# Designing a minibinder for a YopX domain protein

The target is a YopX protein domain-containing protein from Lachnospiraceae.

Target sequence: MRNITFAIYKGIEYSAGIKKDGRIVLRSEDDASKKEGFVEKEIGNNRIYIKYVQKDEIEEIYDKKTYAVYEGYKFIVVDETEKQILILTMNGDYQEWIRLGMECIDKGMYQKWINKNEAEIEVLKEKI

The starting binder has 63 residues, with two helices joined by a loop: MSEKEKRLEEVLLQIRFMKLMIKYAREDYEESIKEGGEPDYDAELRLKRAEKELKEYIKKNLN

In silico complex, binder last:
């Protein structure tokens, strides 16, 4: 769940944050974003591209709750990269989660990184 | 297992889940500071809300 807030800027969805002064920070992992005025930032060993914009430049801003249907089961999505999602369940069907190759991260909690193309993704948007 | 023991396990599982969600919210808050020198306001609010919700859940279900 690293990226919960998203904004549509010039027709493209970006991960977003809201600064205390009301500016919107947009985040991209795509190098092509430099052509759109995003500035590279290094956070540890990672590259990210950011741009500060005013709220009136934003078409939409919303929070996302993401679910994945994977192997016939519905999971919550708690993290995401460009191509992968981290699915999590607290359902009591532990034998099934082990069969699906999920990792037990705490008593009763199982997770797995899967490719986005392995699941049917459901997104619930809540406008801010 | 008694009904009381089953309910306690459900409460403890929920607490573990809420603690995981707080961990993620804290990571988001801290990452926003690294990006911009100051936290994202929405990330800060989400972290504080998550912490408050866990505290209230424990009070209601374990005390």

The target's site spans strands and loops. It includes a hydrophobic patch around Val78, Leu88, Met90 and Met109, the N-terminal segment, and a strand edge at Ile18 near the basic Lys19 and Arg27.

All structures and binding effects here come from computation, not measurement. Each mutant is built on the working design, the best binder so far, and mutations always refer to the binder.

## Leu13Gln+Asp28Asn

Does Leu13Gln+Asp28Asn cost us anything in binding?

Result: No, it gains predicted binding. In the first helix, Leu13 lies against target Met90, Gly108 and Met109, whereas Gln13 hydrogen-bonds to the Met90 backbone. Asp28 rests on target Met1 and Arg2, whereas Asn28 hydrogen-bonds to the Arg2 backbone and touches Ile4. Binder Arg46 also gains a salt bridge to target Asp63. Amides may suit this exposed backbone, though neither mutation is isolated. Both enter the working design.

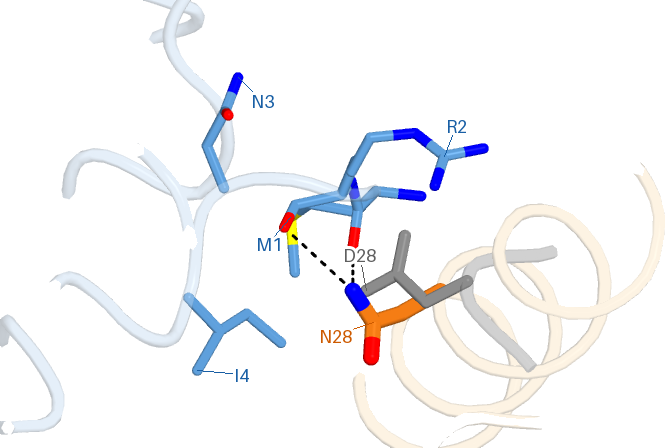
Asp28Asn beside target Met1, Arg2, Asn3 and Ile4, with the old side chain gray, the new one orange and target residues blue. The close-ups each come from a single predicted structure, whose polar contacts are dashed; the description keeps to bonds found in a majority of the models.

## Glu31Trp+Glu35Lys

Is binding preserved in the Glu31Trp+Glu35Lys mutant?

Result: No, predicted binding is greatly reduced. Binder Glu31 and Glu35 form salt bridges with target Arg2 and Arg27, respectively. These disappear: Trp31 leans on target Arg27, and Lys35 brings a positive charge beside it. Lost pairing and added repulsion probably both contribute.

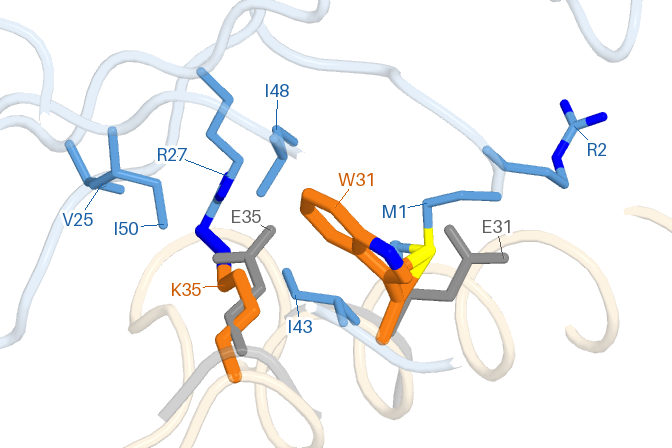
Glu31Trp+Glu35Lys with target Arg2, Arg27, Ile43 and Ile48.

## Asp42Asn

What's the verdict on Asp42Asn?

Result: Favourable: modelled binding improves. In the second helix, Asn42 keeps the aspartate's hydrogen bonds to target Thr5 and the Ile18 backbone, while binder Glu31 loses its salt bridge. The contacts do not explain the gain, though a neutral amide may be easier to withdraw from water. Asn42 joins the working design.

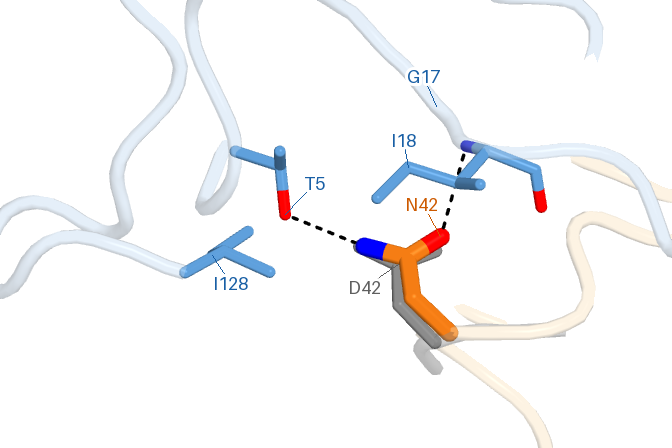
Asp42Asn with target Thr5, Gly17 and Ile18.

## Glu9Asp

Is Glu9Asp worth pursuing?

Result: Not for binding, which is predicted to stay about the same. Binder Glu9 forms a salt bridge with target Lys107, while the shorter Asp9 makes no lasting contact. That pairing appears dispensable. The working design keeps Glu9.

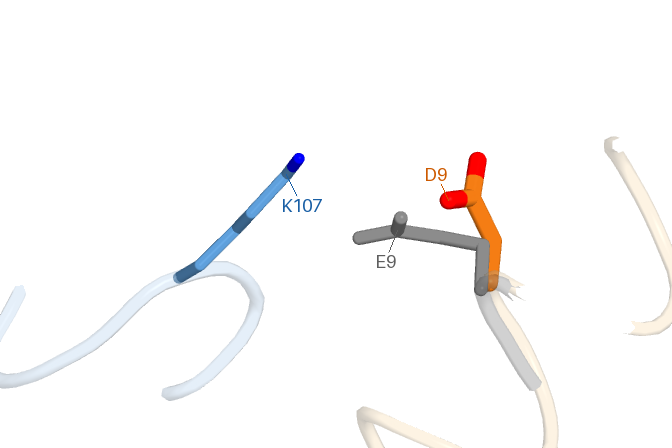
Glu9Asp with target Lys107.

## Tyr24Phe

Does Tyr24Phe cost any binding?

Result: No cost; computed binding holds. Either ring sits against target Val78, and phenylalanine also reaches target Met1, suggesting that the hydroxyl adds little. Tyr24 stays.

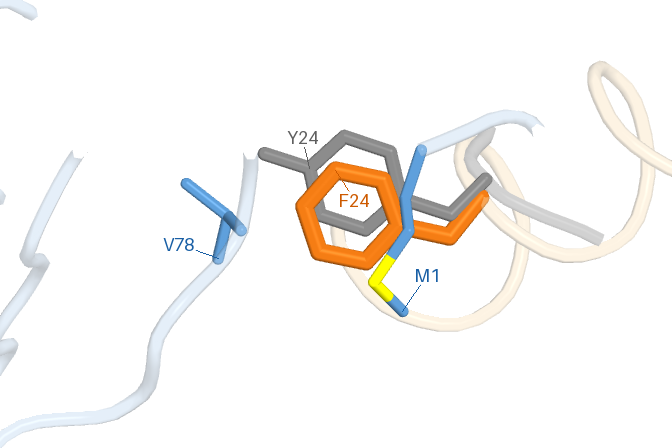
Tyr24Phe with target Met1 and Val78.

## Asn28Asp+Lys34Leu

Is binding preserved with Asn28Asp+Lys34Leu?

Result: No, it is predicted to fall. Leu34 touches target Ile43 as lysine does. Asp28 loses the hydrogen bond to the target's Arg2 backbone and the contact with Ile4, and binder Asn42 loses its backbone pairing with target Ile18. Aspartate's side chain cannot donate a hydrogen bond, a plausible cause, although Leu34 may share the blame.

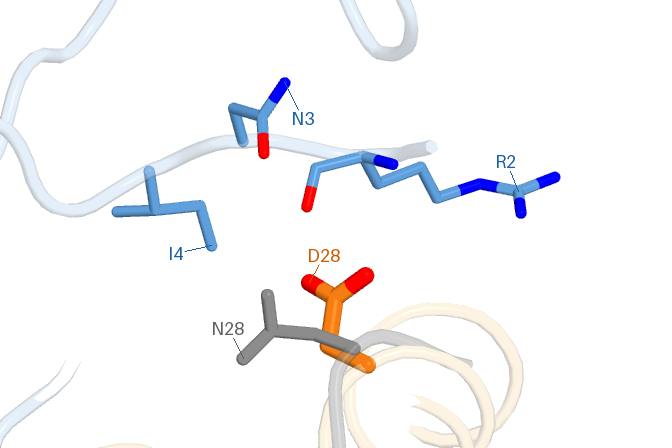
Asn28Asp with target Arg2, Asn3 and Ile4.

## Lys34Gln+Arg46Val

What's the verdict on Lys34Gln+Arg46Val?

Result: Unfavourable, with weaker predicted binding. From the second helix, Arg46 touches target Ile4, hydrogen-bonds to Thr5 and pairs with Asp63. The short, nonpolar valine keeps none of this, which may explain the decline. However, Gln34 also loosens the contact with target Ile43, so the effects cannot be separated.

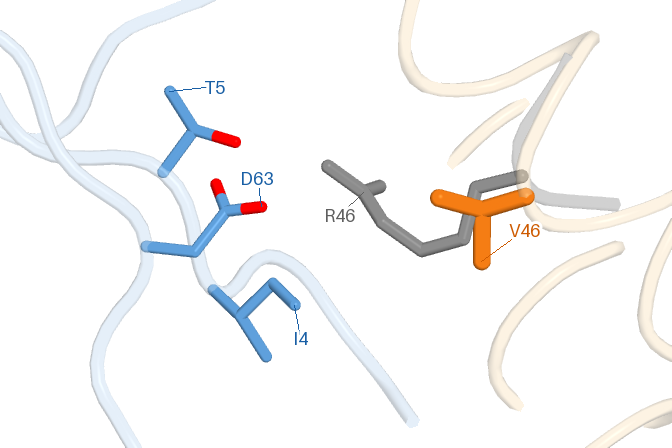
Arg46Val with target Ile4, Thr5 and Asp63.

## Glu9His+Arg16Asn

Is Glu9His+Arg16Asn worth pursuing?

Result: Not for binding; the prediction is essentially unchanged. His9 gives up the salt bridge to target Lys107. Asn16 gives up the one to target Asp106 and only grazes Met90 and Met109. Binder Gln13 also lets go of target Met90. This end of the first helix seems tolerant, and neither mutation is kept.

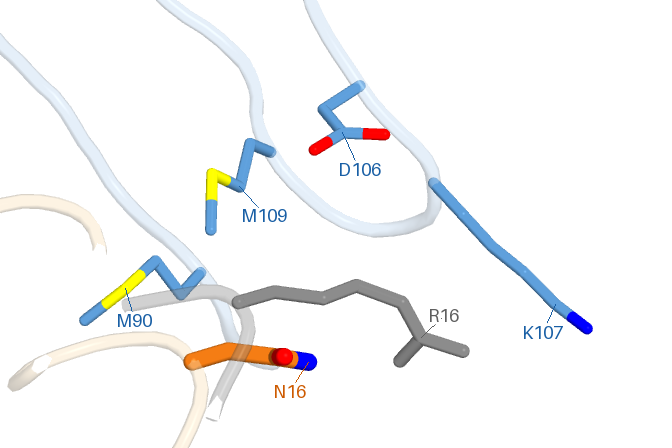
Arg16Asn with target Met90, Asp106, Lys107 and Met109.

## Arg16His

Does Arg16His cost us any binding?

Result: No, binding is expected to hold. His16 still touches target Asp106 but lacks arginine's salt bridge, again suggesting that this charge pair contributes little. Arg16 stays.

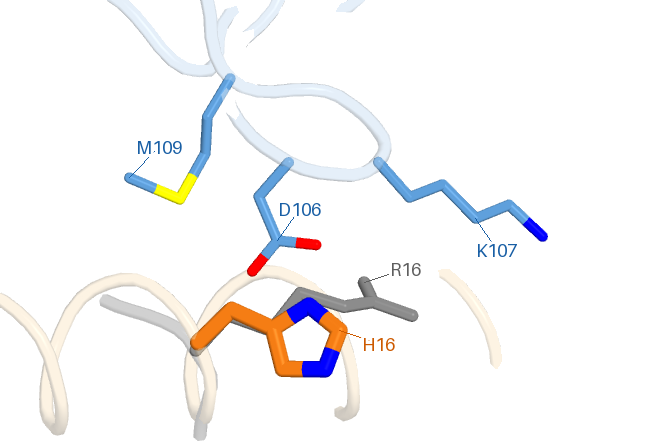
Arg16His with target Asp106, Lys107 and Met109.

## Arg16Val

Is binding preserved in the Arg16Val mutant?

Result: Yes, modelled binding is essentially preserved. Valine replaces the salt bridge with simple contact against target Asp106 and Met109. Position 16 apparently accepts quite different chemistries, and the working design is unchanged.

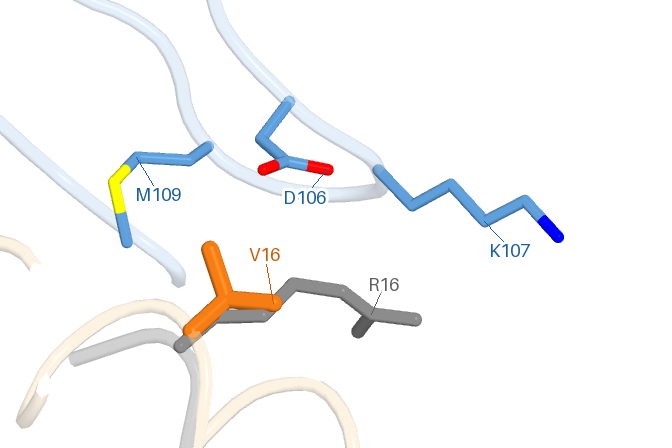
Arg16Val with target Asp106, Lys107 and Met109.

## Gln13Met

What's the verdict on Gln13Met?

Result: Neutral, with predicted binding about the same. Gln13 hydrogen-bonds to the backbone of target Met90 and Gly108, while methionine simply nestles against those residues. Packing may substitute for the bonds, hinting that the earlier paired gain owes more to Asn28. Gln13 stays.

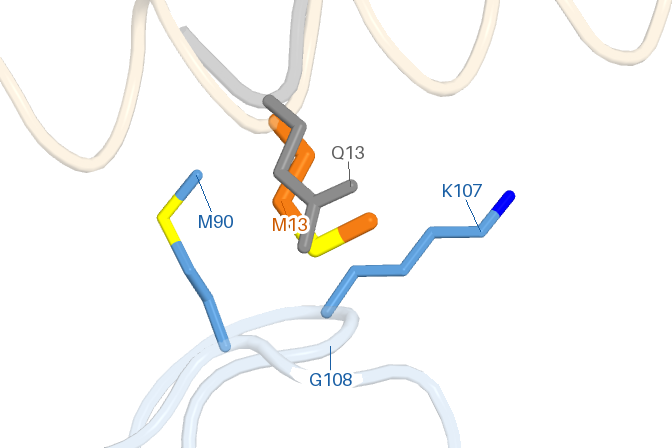
Gln13Met with target Met90, Lys107 and Gly108.

## Glu38Gln+Asp40Met

Is Glu38Gln+Asp40Met worth pursuing?

Result: No, it is predicted to bind far worse. In the binder's loop, Asp40 forms salt bridges with target Lys19 and Arg27. Met40 offers only uncharged contact with target Gly17, Lys19 and Val25. Backbone hydrogen bonds also vanish between position 38 and target Lys19, and between binder Asn42 and target Ile18. Losing Asp40's charge is a likely cause, though it is not tested alone.

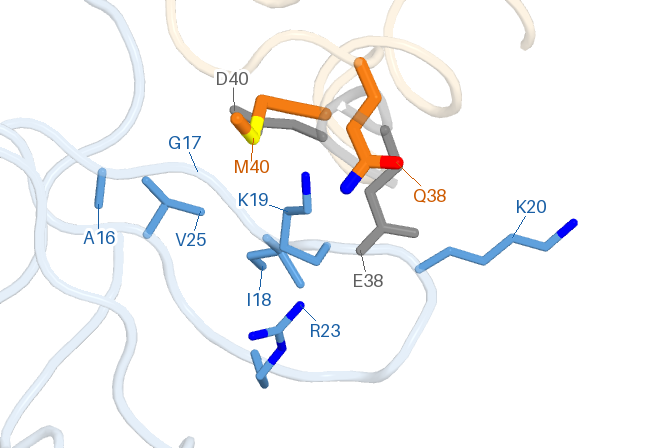
Glu38Gln+Asp40Met with target Gly17, Ile18, Lys19 and Val25.

## Tyr24Met+Pro39Glu

Does Tyr24Met+Pro39Glu cost anything in binding?

Result: Yes, much predicted binding is lost. Tyr24 rests on target Val78, whereas Met24 only brushes it and Ile4. Pro39 scarcely meets target Lys19, and Glu39 gains a backbone hydrogen bond there. Losing the aromatic ring, proline's restraint on the loop, or both may outweigh that bond.

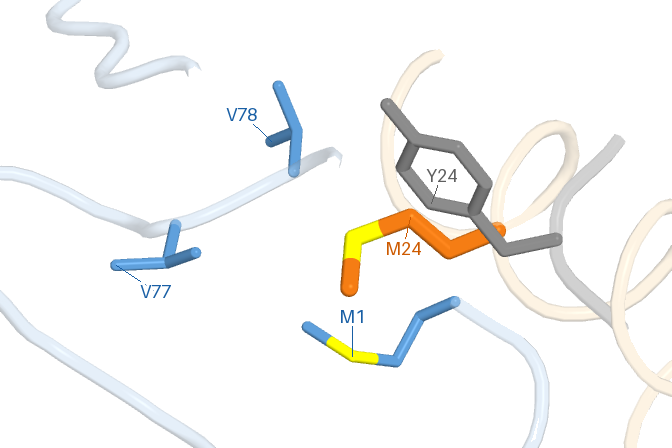
Tyr24Met with target Met1, Val77 and Val78.

## Glu35Tyr

Is binding preserved with Glu35Tyr?

Result: Preserved and improved, the prediction says. This loop position gives up its salt bridge to target Arg27 and backbone hydrogen bond to Lys41, and instead spreads across target Lys41, Glu42, Ile43, Asn46 and Ile48. Binder Glu27 gains a hydrogen bond to the target's Met1 backbone, and binder Glu31 pairs again with target Arg2. The broad ring probably covers these strands better. Tyr35 joins the working design.

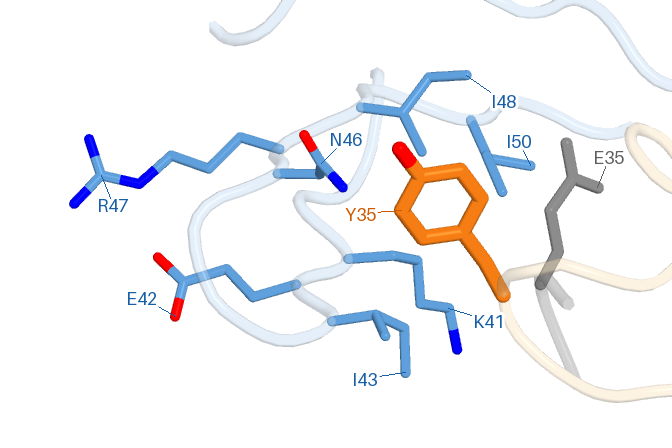
Glu35Tyr with target Lys41, Glu42, Ile43, Asn46 and Ile48.

## Tyr35Leu

What's the verdict on Tyr35Leu?

Result: Unfavourable, with much weaker computed binding. Leucine touches target Arg27 and Ile43 and makes a backbone hydrogen bond to Lys41, but leaves Glu42, Asn46 and Ile48. Binder Asn28 also loses its bond to target Arg2 and contact with Ile4. Hydrophobicity alone seems insufficient without the ring's reach.

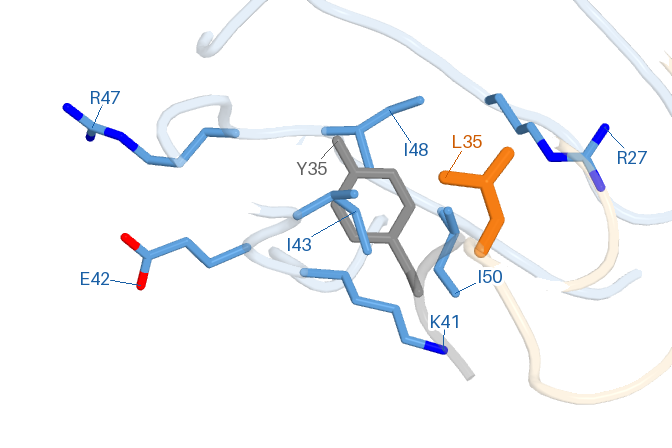
Tyr35Leu with target Arg27, Lys41, Glu42, Ile43 and Ile48.

## Pro39Asp

Is Pro39Asp worth pursuing?

Result: No, it is expected to bind far worse. Asp39 trades a faint contact with target Lys19 for one with Lys20, and the binder shifts. Binder Arg16 regains its salt bridge, but Tyr24 and Glu27 lose contacts with target Met1, and Tyr35 with target Lys41. Proline may hold the loop in shape, although both replacements tried are acidic, so charge could also matter.

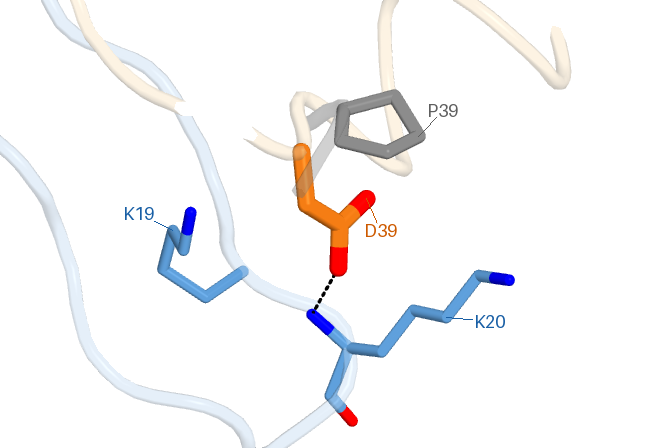
Pro39Asp with target Lys19 and Lys20.

## Leu13Gln+Asp28Asn+Glu35Tyr+Asp42Asn

The best design overall carries these four mutations. It is predicted to bind far better than the starting binder, with a confidently modelled interface.

Final sequence: MSEKEKRLEEVLQQIRFMKLMIKYARENYEESIKYGGEPDYNAELRLKRAEKELKEYIKKNLN

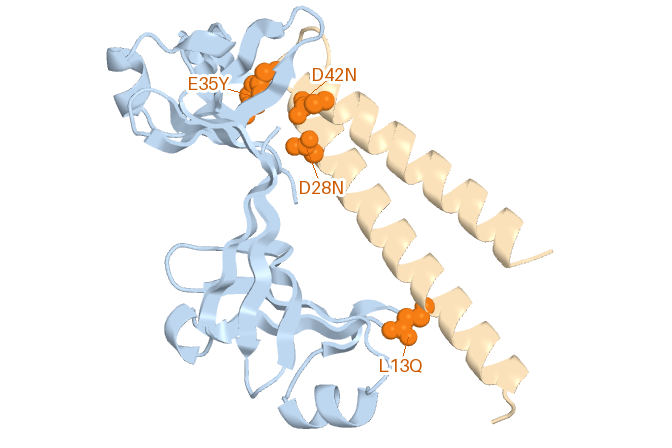
The whole final complex, with the target pale blue, the binder pale orange and side chains that differ from the start as orange spheres.

## What this target wants from a binder

In the binder's loop, the predictions favor a broad aromatic at 35, proline at 39 and an acid at 40 facing target Lys19 and Arg27. In the helices, they favor neutral amides against the target's backbone at 42 and probably 28, an aromatic at 24, and arginine at 46 reaching target Asp63. Support for 24, 28, 40 and 46 rests largely on paired mutations. Binder Phe17 and Leu20 cover the hydrophobic patch and Tyr41 pairs with the strand edge, but these remain untested. Positions 9, 13 and 16 tolerate every mutation tried on the working design.

The predictions argue against leucine at 35 and acids at 39. Less conclusively, they also disfavor a positive charge beside target Arg27 and removal of the loop's charge at 40.